Interviewer: The target is the DUF6795 domain-containing protein from Paucibacter aquatile, and the binder is an antibody Fv, with heavy chain H: and light chain L:, each numbered straight through from its first residue.
Target sequence: MANSSPLVIFSQVKGTVLEQGRAVVGAVIERQVEWNDEKSTDRAKTAADGSFVLPALTRKASLLDRLLPSEPMVKQTILILHEGKSYKAWYFFKRNYKDNGELDGRPIQMVCRLEREPAKHGEVFGICELQ
Starting design: VH: QVQLVQSGAEVKKPGASVKVSCKASGYISTKLRFSWVRQAPGQGLEWMGVISLGGSPNYAQKLQGRVTMTTDTSTSTAYMELRSLRSDDTAVYYCARSHEGRFGVWGQGTTVTVSS VL: DIQMTQSPSSLSASVGDRVTITCRASEDILLELSWYQQKPGKAPKLLIYAADYLRTGVPSRFSGSGSGTDFTLTISSLQPEDFATYYCQQWKGPTTFGQGTKLEIK

Predicted complex (target, then binder):
């Protein structure tokens, strides 16, 4: 293994989707990442209890040699897709490549209530409350 | 750090074409993207389009059909060609490194004067 | 295309003043807005990106705020070198700039 840690461009996310206090089952959780002018998308679905997990996204640390000098910026978006509607769960600009660096070392755990309007929660914009 | 050096000033007649170059030097990424932005005398900034080294361009809608952007990956150079020039194309033409919507590095500008 | 409207188009201020320049987008651009400073005869200089992130090396008297459609650039205490034209730029869609705000000494 190389002597450098991988670049974390989106830390693991655990969440629960609710509507009026009830679990939202089978909703599509769409994650969109823009980094180094490249876009990527992956998806998960909510389980019977409304829960979902998005695993960490990483890149090889050697890619930084090709980007110098560049301020780190990763555009992070999570959408909840349910019954033909799109809900903004997470919108954030990550300024580092550290694991859990979005929330200064706190794991990303959130509760998303579809009836809520998007708002800022710290530096994160969306409908979800950070736990 | 990336430095962008543009070709020299041009004087053109209406109906002609102009081709401006923008050479990147310094720490070069294979993901280098160039935006072209122009500014008529006393006016604001107008985005013209963007192109990646070795990639396809995206043009501003108002200039579609009159502008061609290309790159030469071997020399890290971007080119912008504007055809069917009119007097209102008189402007300073800038190239800028486009990084996720940000223009953090700019060329020195190329003055193009279109007069009869 | 997303239209960006700046106000005021010009203003006069004195060294030491607090100045506020606004930018309004014709549709929701979330946080995808940058601010530039341009002095005569020179290329624009990036000050702030993603609405409120100050670029490294830019003085802390500059700050940005806003989201959605309404954005503000603030200079908390004007210095002589701050007299310039300021532009906002959206990058959610194909880039467009505001018309500019000329800040003059008076």
């Amino acid at each position: 293994m190389a002597n450098s840690s991988p670049l974390v461009i989106f830390s693991q996310v655990k969440g629960t989707v609710l509507e009026q206090g009830r679990a939202v089952v089978g909703a599509v959780i769409e994650r969109q990442v823009e980094w180094n002018d490249e876009k990527s998308t992956d998806r998960a679905k909510t389980a019977a209890d409304g829960s979902f997990v998005l695993p960490a996204l990483t890149r090889k640390a050697s890619l930084l040699d090709r980007l110098l000098p560049s301020e780190p910026m990763v555009k992070q978006t999570i959408l909840i897709l349910h019954e033909g509607k799109s809900y903004k769960a997470w919108y954030f600009f990550k300024r580092n490549y550290k694991d859990n660096g979005e929330l200064d070392g706190r794991p990303i755990q959130m509760v998303c209530r579809l009836e809520r309007e998007p708002a800022k929660h710290g530096e994160v914009f969306g409908i979800c409350e950070l736990q | 750090q990336v430095q962008l050096v543009q070709s020299g000033a041009e004087v053109k007649k209406p109906g002609a074409s102009v081709k401006v170059s923008c050479k990147a030097s310094g720490y070069i990424s294979t993901k280098l993207r160039f935006s072209w932005v122009r500014q008529a005398p006393g006016q604001g900034l107008e985005w013209m389009g963007v192109i990646s080294l070795g990639g396809s361009p995206n043009y501003a809608q108002k200039l579609q059909g009159r502008v061609t952007m290309t790159t030469d990956t071997s020399t890290s150079t971007a080119y912008m060609e504007l055809r069917s020039l009119r007097s209102d194309d008189t402007a300073v033409y800038y190239c800028a490194r486009s990084h996720e919507g940000r223009f953090g590095v700019w060329g020195q500008g190329t003055t193009v004067t279109v007069s009869s | 295309d997303i239209q960006m409207t700046q106000s005021p188009s010009s203003l006069s201020a004195s060294v030491g003043d607090r100045v506020t320049i606004t930018c309004r987008a014709s549709e929701d651009i979330l946080l995808e807005l940058s601010w530039y400073q341009q002095k005569p005869g020179k290329a624009p200089k990036l000050l702030i990106y993603a609405a409120d992130y100050l670029r490294t090396g830019v003085p802390s008297r500059f700050s940005g705020s806003g989201s959605g459609t309404d954005f503000t650039l603030t200079i908390s205490s004007l210095q002589p070198e701050d007299f310039a034209t300021y532009y906002c730029q959206q990058w959610k869609g194909p880039t467009t700039f505001g018309q500019g705000t000329k800040l003059e000494i008076k």

Designer: Every structure and every binding effect here is computed from models, not measured, so take each one as a prediction.

Interviewer: The first variant carries one mutation, L:L30I, in CDR-L1. How does it do?

Designer: It ranks about level with the starting design, which stays the best design so far. L:L30 packs against target K88 and Y91. Isoleucine keeps both contacts and adds F125, while H:K31 elsewhere loses its packing on N36. Leucine and isoleucine are similar in size and equally greasy, which probably explains the small effect.

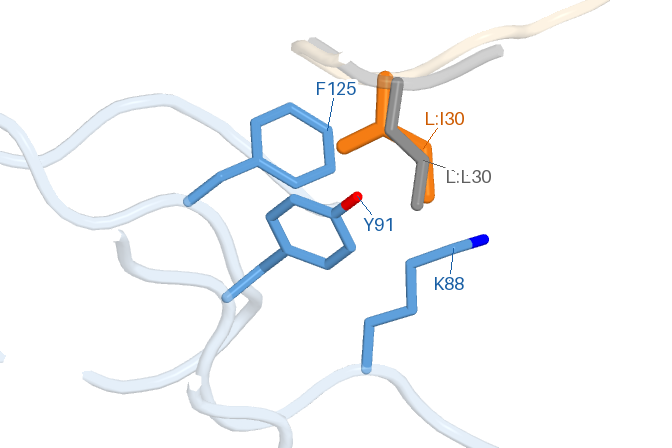
Close-up of L:L30I, with the old side chain gray, the new one orange and target residues K88, Y91 and F125 blue. These views use one predicted model apiece and draw its polar contacts as dashes; the discussion ignores those that don't recur across predictions.

Interviewer: Next come three mutations together: H:I28R in CDR-H1, with L:Y53E and L:T56S in CDR-L2.

Designer: Predicted affinity decreases sharply, so the starting design is kept. In it, H:I28 only grazes target R66. L:Y53 packs on R95 and hydrogen-bonds to E123, and L:T56 hydrogen-bonds to E71 through both its backbone and its side chain. The model gives no reliable placement for the variant, so its new contacts are unknown. Arginine near R66 and glutamate near E123 each bring like charges together, a plausible problem, but the trio can't show which mutation does the damage.

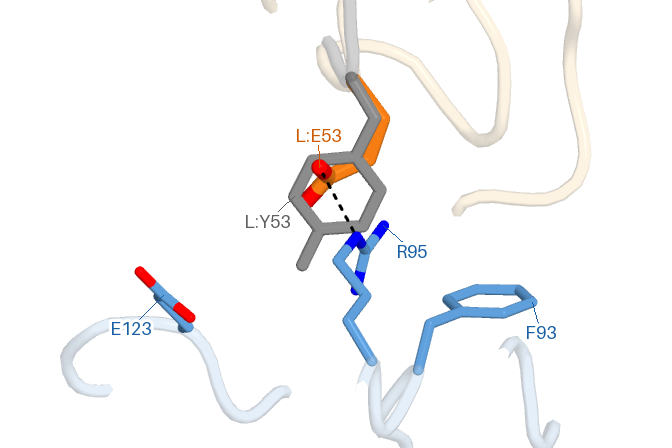
Close-up of L:Y53E from this variant, with target residues F93, R95 and E123.

Interviewer: Another trio on the starting design: H:T30S in CDR-H1, H:E100R in CDR-H3 and L:A50S in CDR-L2.

Designer: This one scores far below the best design so far, which doesn't change. H:E100 uses its side chain to hydrogen-bond to the backbone of target N36, and it also packs on M73. L:A50 packs on F93, while H:T30 has no steady contact. Again the variant has no dependable modelled pose. H:E100R reverses a charge in the middle of the interface and is a reasonable suspect, though the three mutations aren't separated.

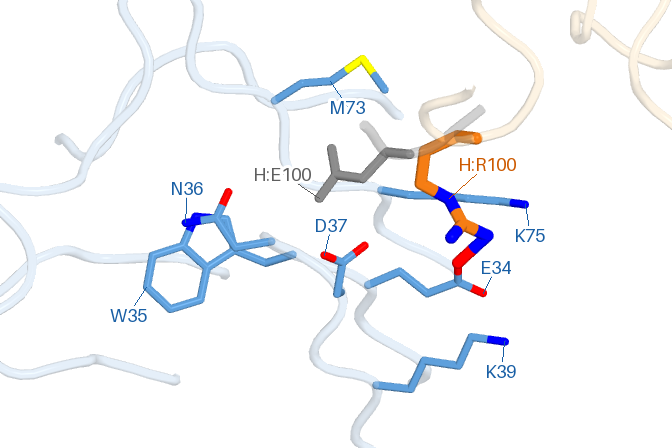
Close-up of H:E100R, with target residues including E34, N36, D37 and M73.

Interviewer: Now a single mutation in CDR-L3, L:W91Y. One aromatic replaces another.

Designer: It ranks far worse, and the starting design remains the one to beat. L:W91 packs on target M73 and F93. The variant can't be placed with confidence, so what tyrosine does there is not visible. As an inference, the smaller ring covers less of this greasy patch. Since this is the only mutation, the predicted loss belongs to it.

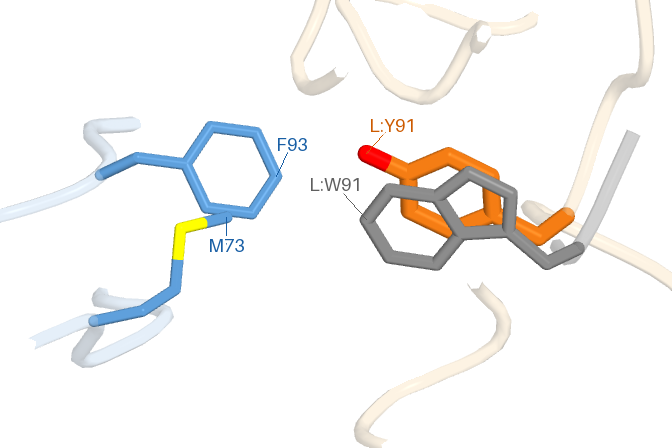
Close-up of L:W91Y, with target residues M73 and F93.

Interviewer: Three mutations in CDR-H1 follow: H:Y27I, H:S29D and H:K31N.

Designer: The variant scores about the same as the best design so far, so nothing is carried forward. The contacts do shift. H:Y27 packs on target P69, whereas isoleucine packs on L64 and L67. H:S29 gives up its side-chain hydrogen bond to the backbone of R66, and aspartate there only brushes L64. H:K31 loses its salt bridge with E38, leaving asparagine lightly touching N36, D37 and E38. Meanwhile H:E100 gains a hydrogen bond to the backbone of D37. Gains and losses may offset each other, but the contacts don't settle it.

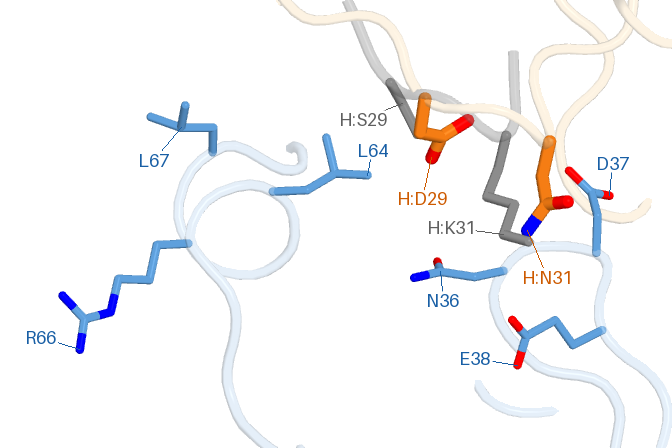
Close-up of H:S29D and H:K31N, with target residues including N36, E38, R66 and L67.

Interviewer: What about L:T56N in CDR-L2, on its own?

Designer: It is on a par with the starting design in silico, and the starting design stays. L:T56 bonds to target E71 through its backbone and its side chain. Asparagine keeps both hydrogen bonds and adds some packing on E71. Both side chains are small, polar and uncharged, which likely makes them interchangeable here.

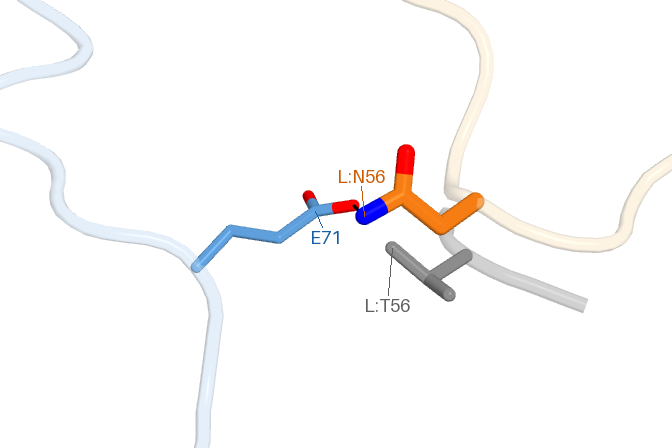
Close-up of L:T56N, with target residue E71.

Interviewer: The next variant combines H:T30V and H:K31R in CDR-H1 with L:L31I in CDR-L1.

Designer: It ranks lower, so the best design so far holds. H:K31 packs on target N36 and pairs with E38, L:L31 packs on Y91, and H:T30 has no steady contact. The variant lacks a trustworthy pose. Each swap is mild, and arginine even keeps the positive charge opposite E38, so the contacts don't explain the drop or assign it to one mutation.

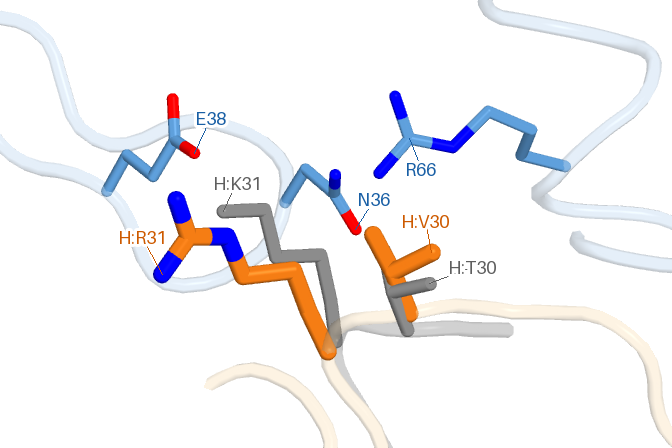
H:T30V and H:K31R laid onto the earlier design's pose, with target residues N36, E38 and R66.

Interviewer: H:T30 comes up again, this time alone and with a much larger side chain: H:T30W.

Designer: Predicted affinity is essentially unchanged, and the starting design is retained. Neither threonine nor tryptophan makes a steady contact with the target. The one recorded change is that H:K31 no longer packs on N36. The side chain at position 30 probably points away from the interface, where size matters little.

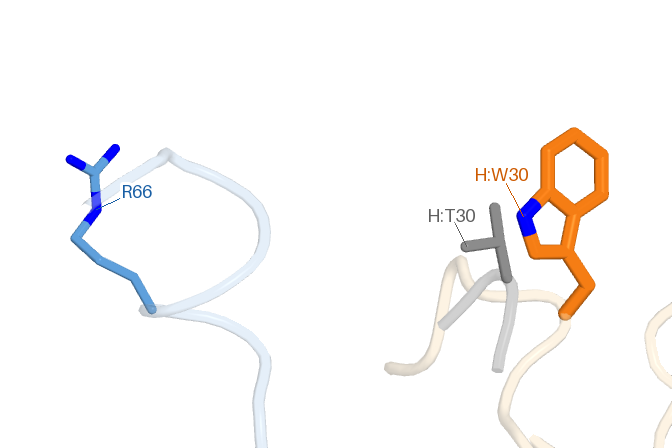
Close-up of H:T30W, with target residue R66.

Interviewer: Back to CDR-H3, with the single mutation H:E100D. The charge stays and the side chain gets shorter.

Designer: This variant outperforms the starting design in silico and becomes the best design so far. H:E100 bonds to the backbone of target N36 and packs on M73. Aspartate keeps both contacts, packs on N36, and its side chain also reaches the backbone of D37, while its own backbone adds another hydrogen bond to D37. The shorter acid may let the loop sit closer. There are costs: the acid lies near D37's like charge, and on the light chain L:L30 loses K88, L:Y49 loses R95 and L:D52 loses its salt bridge with K120.

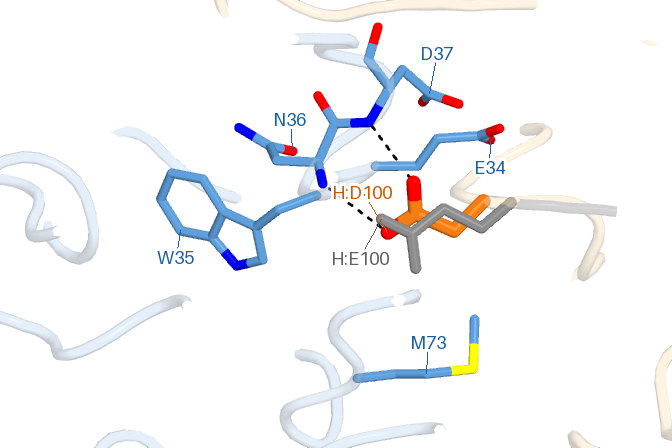
Close-up of H:E100D, with target residues including W35, N36, D37 and M73.

Interviewer: On that H:D100 design, the next mutation is L:Y53E, without partners.

Designer: It ranks far worse, and the H:D100 design is kept. In that design, L:Y53 packs on target F93 and R95, and its side chain hydrogen-bonds to the backbone of F93. The glutamate variant has no reliable pose. A likely reason is the loss of the aromatic ring, which a charged side chain can't replace against F93, even with R95 nearby.

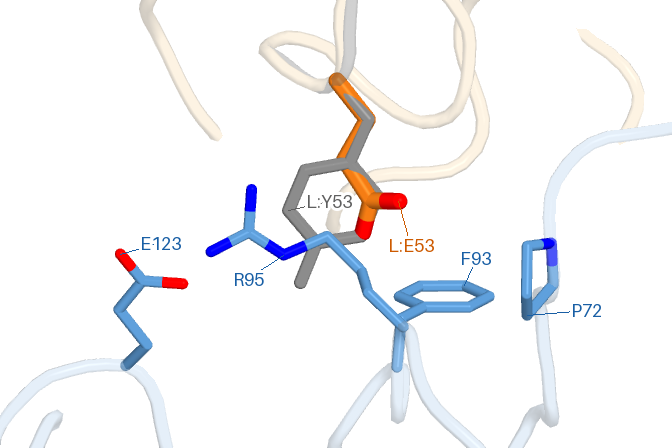
L:Y53E laid onto the earlier design's pose, with target residues P72, F93, R95 and E123.

Interviewer: Three mutations now, still on the H:D100 design: H:S29Y and H:L32F in CDR-H1, and L:Y49G in the light-chain framework.

Designer: The trio scores above its parent, and all three mutations are carried forward. H:S29 has no steady contact beforehand, and tyrosine there packs on target L67. H:L32 touches nothing steadily before or after. L:Y49 packs on E71 and M73, and glycine gives that up. Nearby, L:D52 forms a salt bridge with R95, while L:Y53 packs on E71 and hydrogen-bonds to the backbone of P72. Removing a bulky side chain may make room for those contacts, but the gain belongs to the set, not to any one member.

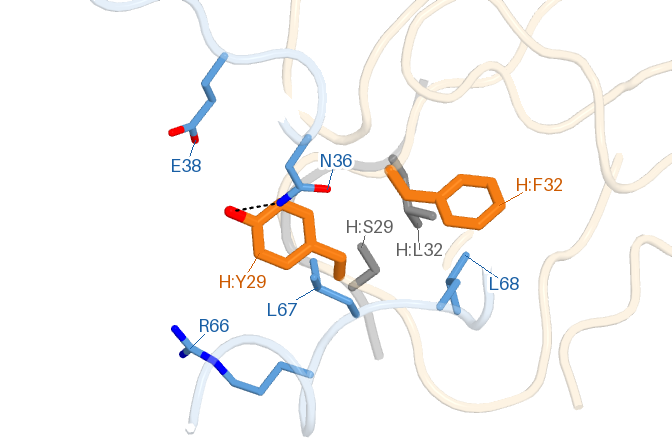
Close-up of H:S29Y and H:L32F, with target residues including N36, R66 and L67.

Interviewer: That new salt bridge is tested next, by L:D52A in CDR-L2.

Designer: The variant underperforms in silico, so L:D52 stays. Alanine has no charge to pair with target R95, and it makes no steady contact. L:Y53 also loses its packing on E71 and P72 and its hydrogen bond to the P72 backbone, though it gains F93, and L:A50 gains M73. Losing the charge pair is the simplest explanation.

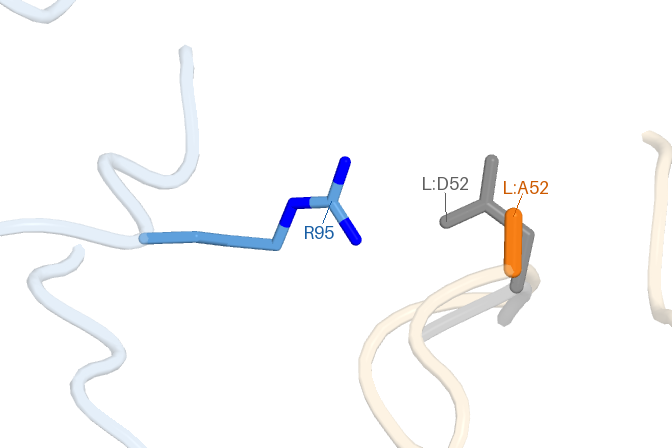
Close-up of L:D52A, with target residue R95.

Interviewer: Next is H:G101K in CDR-H3, directly after H:D100.

Designer: It ranks better than its parent and becomes the best design so far. The contacts say little: H:G101 just touches target D37, and lysine just touches E34 and D37. Its positive charge near two acids could help through loose attraction, but no salt bridge is modelled, so that is tentative.

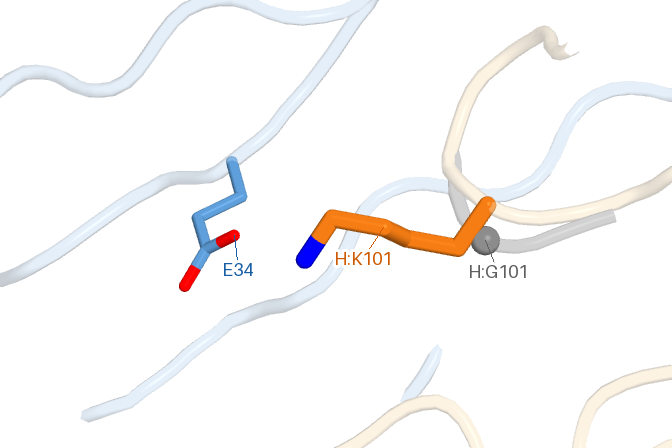
Close-up of H:G101K, with target residue E34.

Interviewer: On the H:K101 design, three mutations come together: H:D100A and H:R102G in CDR-H3, and L:A50G in CDR-L2.

Designer: Predicted affinity falls by a wide margin, and the H:K101 design is kept. H:D100 packs on target W35 and N36 and bonds to the N36 and D37 backbones, H:R102 packs on M73, and L:A50 packs on F93. The variant has no confident placement. All three mutations trim side chains that touch the target, which probably costs contact overall, but their shares can't be separated.

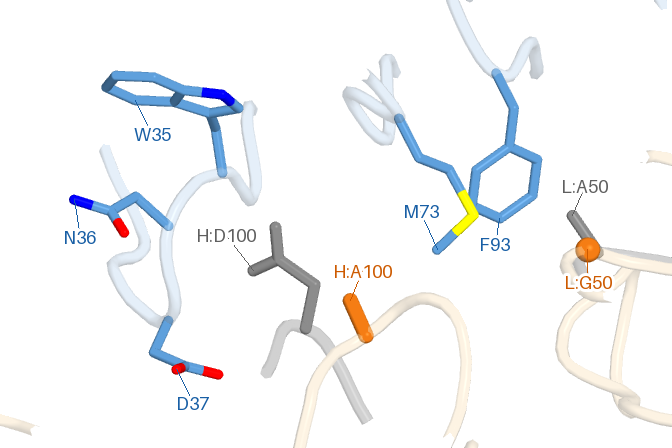
H:D100A and L:A50G laid onto the earlier design's pose, with target residues including W35, N36, D37 and F93.

Interviewer: And L:Y53A, again on the H:K101 design?

Designer: It scores below the best design so far, which is unchanged. L:Y53 packs on target E71, P72, M73 and R95 and hydrogen-bonds to the P72 backbone. Alanine keeps only M73 and R95. L:W91 loses M73, while L:A50 picks it up. The small side chain probably covers too little surface, and it has no polar group to replace the lost bond.

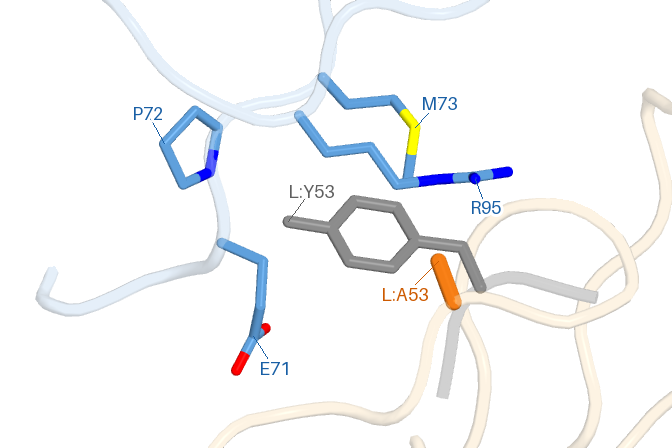
Close-up of L:Y53A, with target residues E71, P72, M73 and R95.

Interviewer: So which design finishes on top?

Designer: The H:K101 design, which ranks far better than the starting design. It carries H:S29Y, H:L32F, H:E100D, H:G101K and L:Y49G.
Final design: VH: QVQLVQSGAEVKKPGASVKVSCKASGYIYTKFRFSWVRQAPGQGLEWMGVISLGGSPNYAQKLQGRVTMTTDTSTSTAYMELRSLRSDDTAVYYCARSHDKRFGVWGQGTTVTVSS VL: DIQMTQSPSSLSASVGDRVTITCRASEDILLELSWYQQKPGKAPKLLIGAADYLRTGVPSRFSGSGSGTDFTLTISSLQPEDFATYYCQQWKGPTTFGQGTKLEIK

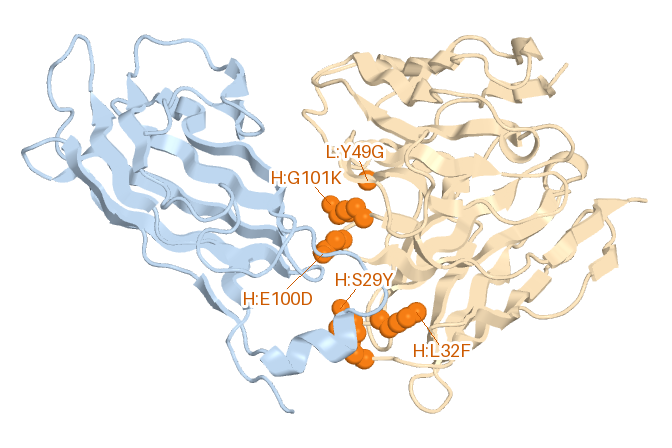
The whole final complex, target pale blue and binder pale orange, with the side chains that differ from the start as orange spheres.

Interviewer: What does this target want from a binder?

Designer: The predictions favor matching three kinds of surface. Around target N36 and D37, they favor a short acid at H:100 that bonds to the backbone. Glutamate ranks lower there, and arginine and alanine appear only in trios that fare far worse. A lysine at H:101, near E34 and D37, is also favored.

Over M73 and F93, keep tryptophan at L:91, since even tyrosine is predicted to be much worse. Keep tyrosine at L:53: alanine ranks worse, and glutamate far worse. At L:52, keep an acid for R95.

Beside E71, L:56 accepts threonine or asparagine. L:30 tolerates leucine or isoleucine, and H:30 tolerates even tryptophan. Tyrosine at H:29 and glycine at L:49 are supported only as part of a winning set. The salt bridge from H:K31 to E38 looks useful, yet a trio without it holds level, so its value is open.

Avoid shrinking the aromatics that cover M73 and F93, and avoid removing the acid that pairs with R95.